Client: What is the target, and where is its site?

Consultant: It is a carboxymuconolactone decarboxylase family protein from Actinomycetes. The site is largely helical, with hydrophobic side chains bordered by charged ones. Every structure and every effect on binding here is computed, not measured.

Client: The target sequence is: MTLPTQSTIVELDPVFAEMAAASFRLAGEGPDLTPRERILLSLVADVCEQVLGMPYELHVRAALDQGIDADDLRELLRFISYDSGYPAALAALVRLAEIEREHGLPGPTGKGHEVNADGTGSPLPAAMRAQARP

The starting binder, an 86-residue minibinder, is: MKKFKKFFFFSFYSSDKKDVLKEVLDELEYVKKNYKFDGIAYDLIALLIKIVKKLLKQLNNHGSLSFYFLFLYKQLIKIVEFIFFN

Backbone model:
């Protein structure tokens, strides 16, 4: 389950915090989604709606807590830009890089694209593997 | 691939939800079977399929979507439209 920081929301407005708490209770009565699944849904929804401020930042932090790292987040953004969504995904990428710098978060490692022990370059990104050619 | 976003948007929001979900499921299953995904992209496609199936099950069993399921339905449609019909 993706959890906003309740203490932060309570400090802004206790009524809005109660609305958020009610939404979490309702989500618990809905489909049985894992915390990781809820965060994936939240991140994609943020990009889709261009909600790239505090809610996006909180979802990025929650994603890291669930083992979704900076390389994964970039792969996600590349995937959801699939057709003509590139400008929105680019805006989300720029914002992600800012969040990483501002909070001292680990950035991309690049190791998913680095050569193996025998010194050759990485293959195509996973999302593009179906298009690979000899 | 051409996008007729205005046309599909109207169809999604004015059509029977069960029919919309069946069309979405067909598209998601096609994408899953015809493209090689792994990593987080696969996880997202699998998640969207899971959500569609749960919404269809809710509609089949109860005839309507409760508050949270309706919210999830609307969110799903926006995401699918963004990714595939943008």
């Amino acid at each position: 389950m993706t959890l906003p920081t309740q203490s932060t929301i309570v400090e802004l407005d206790p009524v809005f915090a109660e609305m958020a708490a009610a939404s979490f209770r309702l989500a618990g009565e809905g489909p049985d989604l894992t915390p990781r699944e809820r965060i994936l849904l939240s991140l994609v929804a943020d990009v889709c709606e261009q909600v790239l401020g505090m809610p996006y930042e909180l979802h990025v932090r929650a994603a890291l807590d669930q083992g979704i790292d900076a390389d994964d987040l970039r792969e996600l953004l590349r995937f959801i830009s699939y057709d003509s969504g590139y400008p929105a995904a680019l805006a989300a990428l720029v914002r992600l890089a800012e969040i990483e710098r501002e909070h001292g978060l680990p950035g991309p490692t690049g190791k998913g694209h680095e050569v193996n022990a025998d010194g050759t370059g990485s293959p195509l990104p996973a999302a593009m593997r179906a298009q690979a050619r000899p | 691939m051409k996008k007729f976003k205005k046309f599909f948007f109207f169809s999604f929001y004015s059509s029977d939800k069960k029919d919309v979900l069946k069309e979405v499921l067909d598209e998601l299953e096609y994408v899953k079977k015809n493209y090689k995904f792994d990593g987080i992209a696969y996880d997202l496609i699998a998640l969207l399929i899971k959500i569609v199936k749960k919404l269809l099950k809710q509609l089949n069993n109860h005839g309507s979507l409760s508050f949270y399921f309706l919210f999830l339905y609307k969110q799903l449609i926006k995401i699918v439209e963004f990714i595939f019909f943008n």

Trial 1 makes Lys36→Leu, Leu44→Gly, Ile45→Leu and Ile83→Pro in the binder. What happens?

Consultant: It ranks far lower, with no reliable placement on the target. In the parent sequence, our best so far, Leu44 meets target Val44, Leu76 and Phe79, and Ile83 meets Ile80. Glycine removes a side chain and proline disrupts helices, but neither is tested alone.

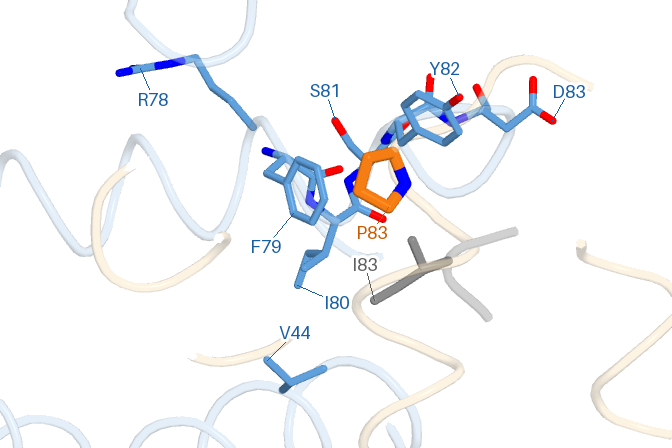
Ile83→Pro overlaid on the parent pose near target Phe79 and Ile80, with old side chains gray, new orange and target residues blue. Dashes in these pictures mark polar contacts in a single prediction; a bond that most other predictions lack is treated as absent in the text.

Client: Trial 2 is Ala41→Ile.

Consultant: This is predicted to be helpful and joins the parent sequence. In the binder's second helix, alanine reaches only target Phe79, while isoleucine also meets Glu75, Leu76 and Ala127. A larger nonpolar side chain probably covers this surface better.

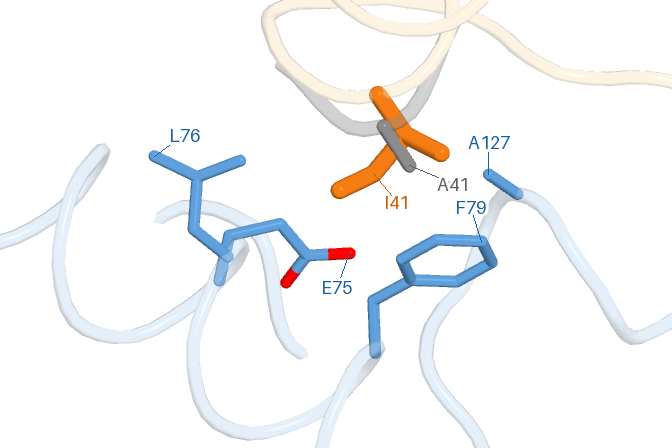
Ala41→Ile with target Glu75, Leu76, Phe79 and Ala127.

Client: What about Leu44→Ile in trial 3?

Consultant: The calculation disfavors it. Isoleucine, in that same helix, keeps target Val44 and Leu76 but loses Leu40 and Phe79. Branching closer to the backbone seems to fit this hydrophobic patch less well.

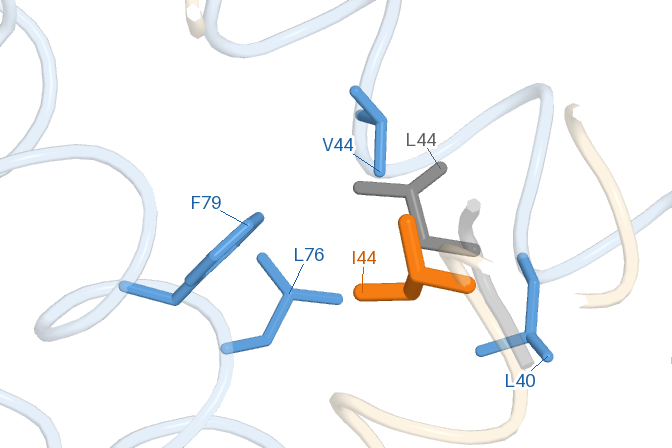
Leu44→Ile with target Leu40, Val44, Leu76 and Phe79.

Client: Trial 4 changes the first residue, Met1→Ser.

Consultant: It is predicted to be harmless, without gain, so the parent sequence stays. Methionine touches target Tyr82 and serine finds no lasting partner, suggesting that contact matters little.

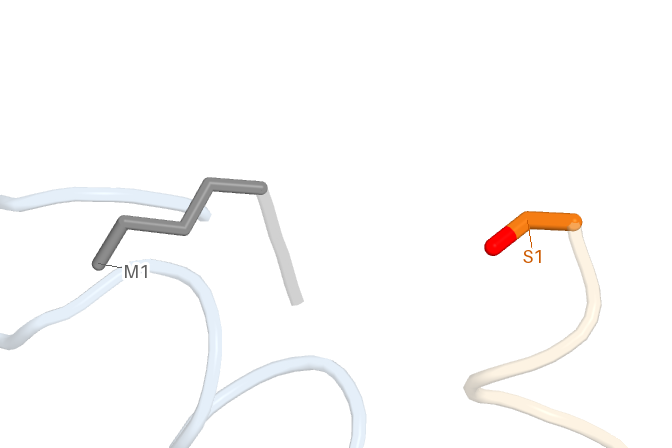
Met1→Ser, overlaid on the new pose, with no target residue close enough to draw.

Client: And trial 5, Leu47→Phe?

Consultant: That ranks far lower. Both side chains reach from the second helix to target Glu37, Leu40 and Leu41, so their partners don't explain it. Binder Lys50 loses target Leu33 and binder Gln75 loses Leu41, perhaps because the ring disturbs nearby packing.

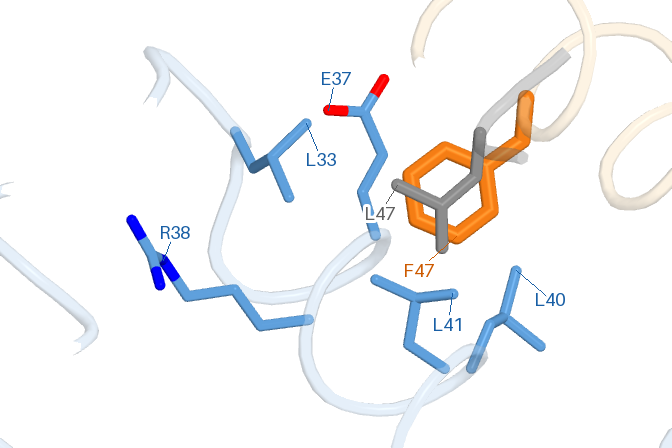
Leu47→Phe with target Glu37, Leu40 and Leu41.

Client: Trial 6 tries Ile41→Val.

Consultant: The ranking hardly moves, and isoleucine stays. Valine keeps only target Phe79, as alanine did, so isoleucine's extra partners cannot fully explain its earlier gain. Nonpolar bulk beyond alanine may be what counts.

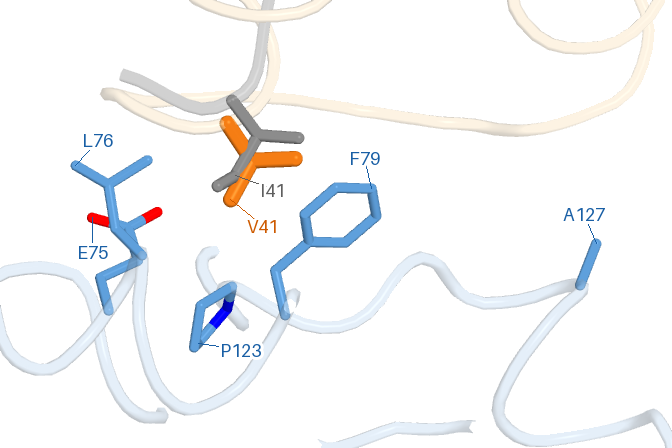
Ile41→Val with target Glu75, Leu76 and Phe79.

Client: Trial 7 combines Lys3→Pro, Gln75→Lys, Lys78→Ala and Phe82→Val.

Consultant: The calculation favors the set, and all four enter the parent sequence. In the third helix, Lys75 leaves target Leu41 and takes over the salt bridge to Glu49 from position 78, where alanine still touches Glu49. Val82 keeps target Cys48, gives up Ile80, Gly85 and Ala88, and hydrogen-bonds through its backbone to Ser84. Pro3 loses target Asp83 and only grazes Met128. No single substitution can take the credit.

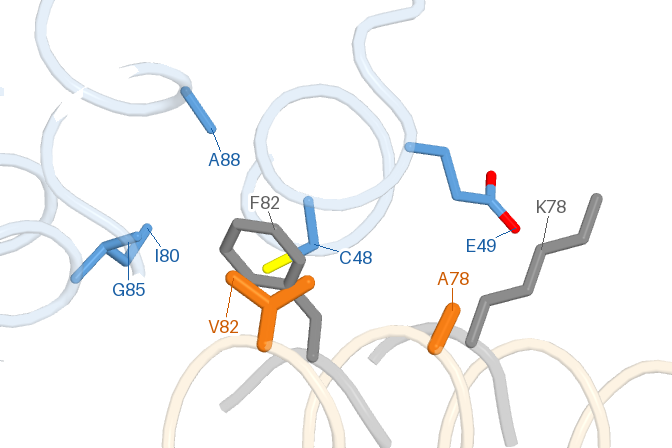
Phe82→Val and Lys78→Ala with target Cys48, Glu49 and Ile80.

Client: Trial 8 reverses a charge with Asp38→Lys.

Consultant: It ranks level and is not kept. This loop aspartate lies near target Glu75 in the starting design, but now neither side chain has a steady partner, so the charge seems unimportant.

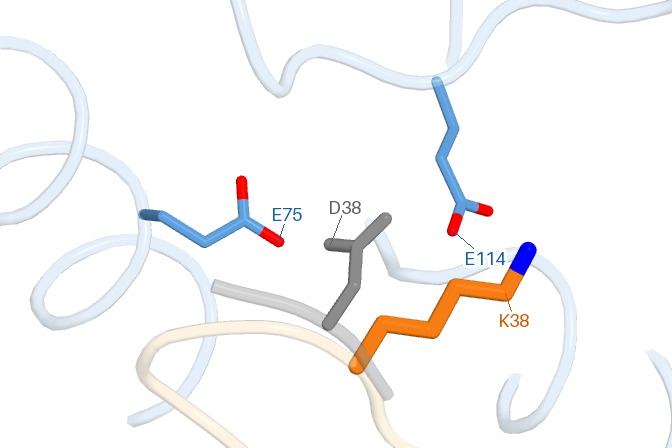
Asp38→Lys with target Glu75 and Glu114.

Client: How do Lys6→Phe, Phe37→Leu, Ile79→Phe and Phe84→Met fare in trial 9?

Consultant: They are predicted to be very harmful, and the binder shifts. Positions 37 and 84 both lose target Phe79, while the new ring at binder position 79 gains it and loses Ala45. Position 6 loses a faint contact with target Arg133. Disturbed aromatic packing is plausible, but the effects are inseparable.

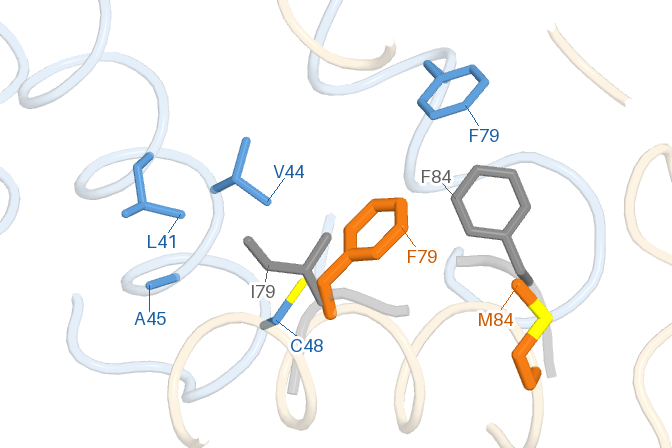
Ile79→Phe and Phe84→Met with target Val44, Ala45, Cys48 and Phe79.

Client: Trial 10 is Lys2→Ser.

Consultant: The calculation is indifferent, so lysine stays. It brushes target Arg133, whereas serine hydrogen-bonds to Asp83. A bond from this terminal loop may gain little over bonding to water.

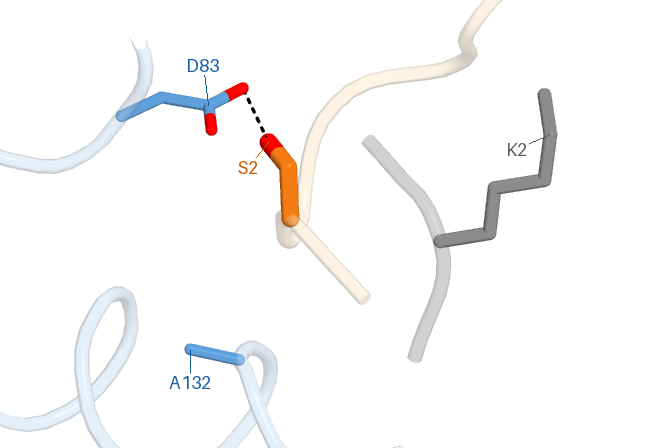
Lys2→Ser, overlaid on the new pose, with target Asp83 and Ala132.

Client: Trial 11 brings Phe4→Tyr, Ile41→Phe, Lys50→Val and Lys54→Arg.

Consultant: The variant ranks far lower and has no dependable pose. In the parent sequence, Lys50 forms a salt bridge with target Glu37 and hydrogen-bonds to the backbone of Asp32; valine's side chain can do neither. A ring at 41 might also crowd target Phe79, though neither explanation is isolated.

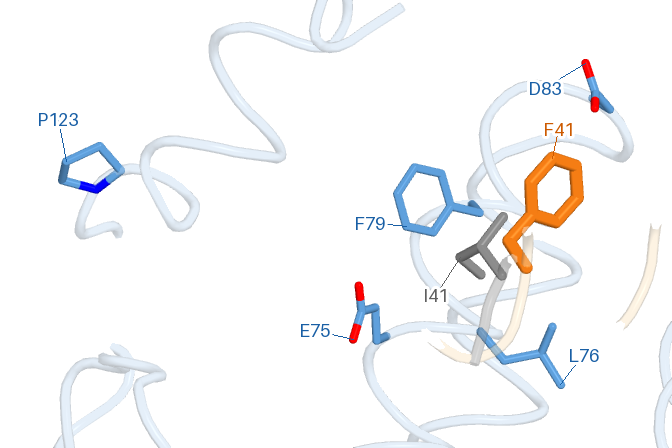
Ile41→Phe with target Glu75, Leu76 and Phe79.

Client: What does Ile41→Leu do in trial 12?

Consultant: It is predicted to be harmless but no better, so isoleucine remains. Leucine keeps target Glu75, Leu76 and Phe79 and adds Pro125. The position apparently accepts several branched aliphatic shapes.

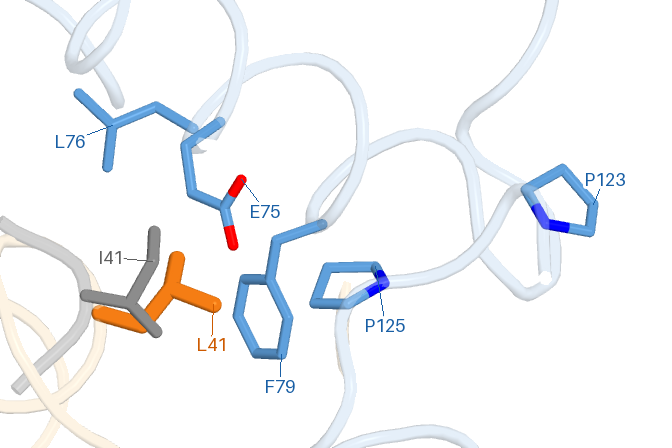
Ile41→Leu with target Leu76, Phe79 and Pro125.

Client: Trial 13 is Ala78→Leu.

Consultant: This is disfavored by the calculation. Leucine keeps target Glu49 and adds Cys48, while binder Tyr68 loses target Gly30. Nonpolar bulk may sit poorly beside the Glu49 salt bridge, although the contacts don't settle it.

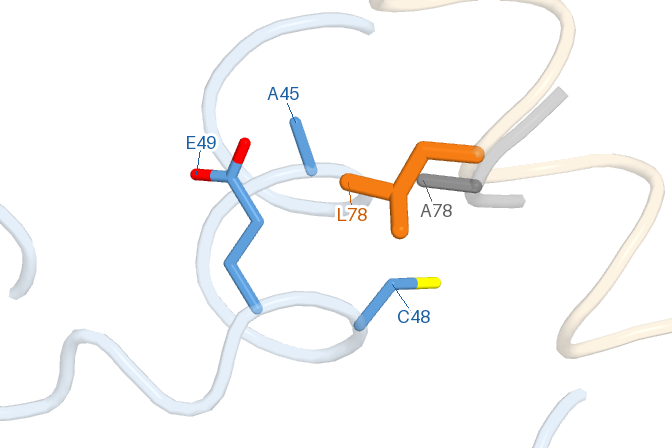
Ala78→Leu with target Ala45, Cys48 and Glu49.

Client: And Phe4→Met, Lys50→Ile, Ile79→Leu and Val82→Leu in trial 14?

Consultant: The calculation strongly disfavors them and cannot place the binder with confidence. Lys50 again loses its charge, and both leucines reshape the face that meets target Cys48. Either could matter, as could the change at position 4, whose backbone bonds to target Arg133 in the parent sequence.

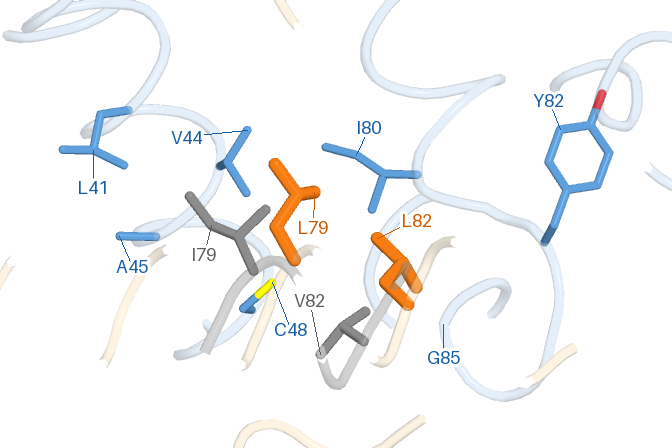
Val82→Leu and Ile79→Leu with target Val44, Ala45 and Cys48.

Client: Trial 15 tries Ile45→Tyr.

Consultant: It is predicted to be very harmful. Both residues touch target Phe79 from the second helix, and binder Ile83 loses target Ile80. The large, polar-tipped ring may displace its neighbors, but the contacts explain little of so large a drop.

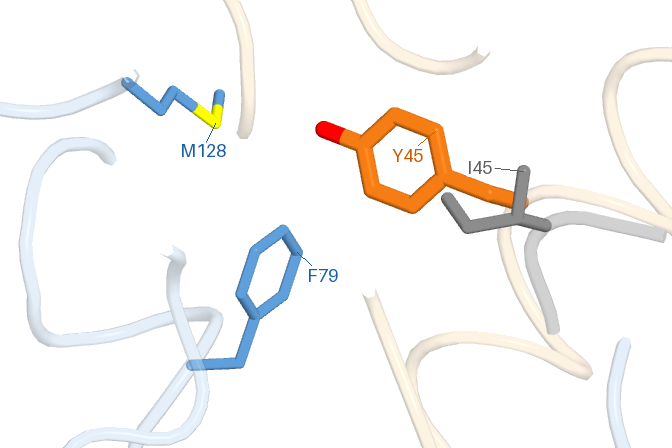
Ile45→Tyr with target Phe79 and Met128.

Client: What about Phe84→Val in trial 16?

Consultant: It ranks about the same and is not adopted. Valine loses the contact with target Phe79, so this ring, late in the third helix, appears dispensable on its own.

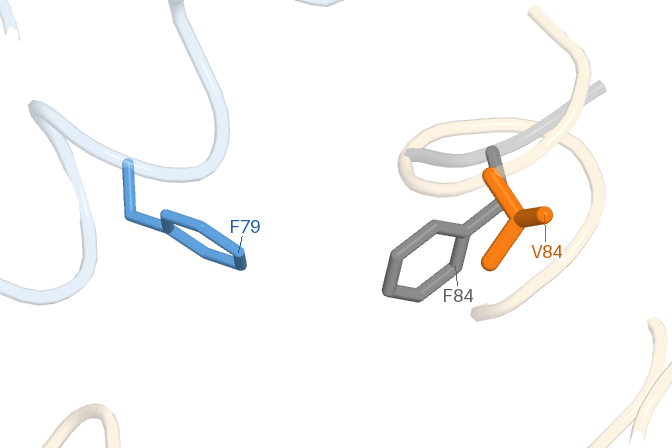
Phe84→Val with target Phe79.

Client: Trial 17 makes Pro3→His, Phe4→Val, Tyr68→Arg and Phe84→Tyr.

Consultant: Together they rank lower. Tyr68 lies against target Ala27, Gly30 and Pro31, whereas arginine meets only Leu26, and the other new residues make no lasting contact. A flat ring may suit that glycine and proline surface better, but this trial cannot single it out.

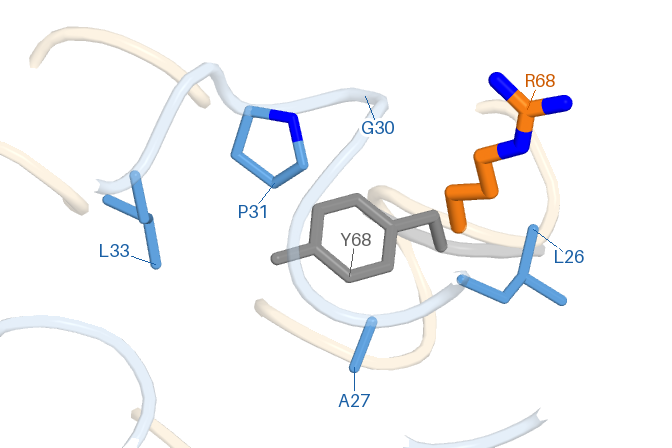
Tyr68→Arg with target Leu26, Ala27, Gly30 and Pro31.

Client: Trial 18 has Met1→Phe, Lys5→Gly, Leu44→Tyr and Tyr68→Leu.

Consultant: The set is predicted to be very harmful, leaving the binder's position uncertain. Positions 1 and 5 only skim the target in the parent sequence. Likelier causes are tyrosine crowding the patch around target Leu76 and the loss of the ring at 68.

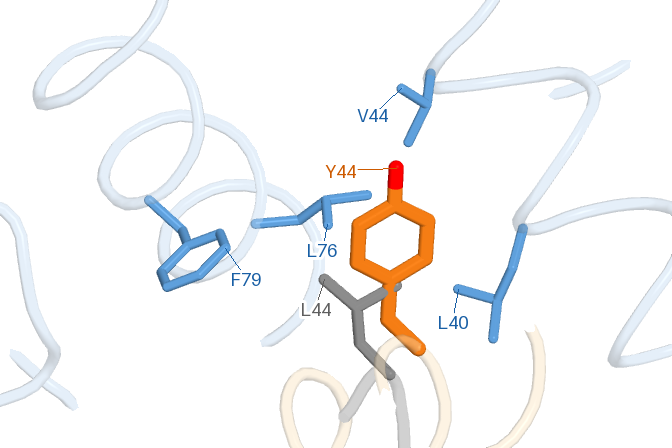
Leu44→Tyr with target Leu40, Val44, Leu76 and Phe79.

Client: Trial 19 combines Phe4→Tyr, Lys6→Gln, Ile41→Leu and Leu72→Gln.

Consultant: It ranks far lower. Leu41 of the binder keeps isoleucine's partners and is harmless alone, which points toward the other substitutions or their combination. Polar Gln72 loses leucine's contact with target Pro31, and positions 4 and 6 lose Arg133.

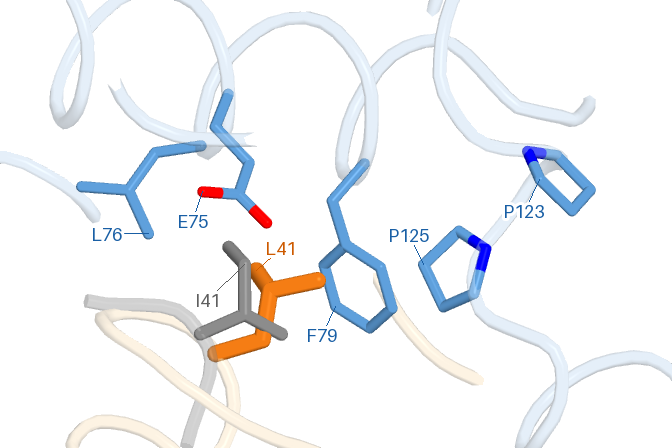
Ile41→Leu with target Glu75, Leu76 and Phe79.

Client: Which design is best overall?

Consultant: The one from trial 7, carrying Lys3→Pro, Ala41→Ile, Gln75→Lys, Lys78→Ala and Phe82→Val. It ranks far higher than the start, with a confidently predicted interface.

Its sequence is: MKPFKKFFFFSFYSSDKKDVLKEVLDELEYVKKNYKFDGIIYDLIALLIKIVKKLLKQLNNHGSLSFYFLFLYKKLIAIVEVIFFN

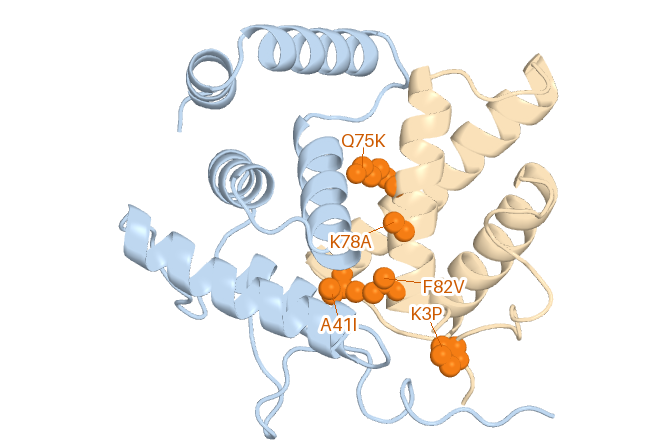
The final complex, with the target pale blue, the binder pale orange and changed side chains as orange spheres.

Client: So what does this target want from a binder?

Consultant: The predictions favor aliphatic side chains on the binder's second helix, facing target Leu40, Leu41, Val44, Leu76 and Phe79. That means isoleucine, valine or leucine at 41, leucine at 44 and 47, and isoleucine at 45. On the third helix, Ile79, Val82 and Ile83 gather around target Cys48, while Tyr68 and Leu72 cover Pro31.

Around that core, the favored design pairs binder Lys50, Lys54 and Lys75 with target Glu37, Asp32 and Glu49, and binder Asp43 with target Arg36, though no trial tests these pairs singly. Binder positions 1, 2, 38 and 84 tolerate the single substitutions tried.

The predictions argue against tyrosine at 45, phenylalanine at 47, isoleucine at 44 and leucine at 78. Here, how a side chain fits appears to matter more than how many target residues it touches.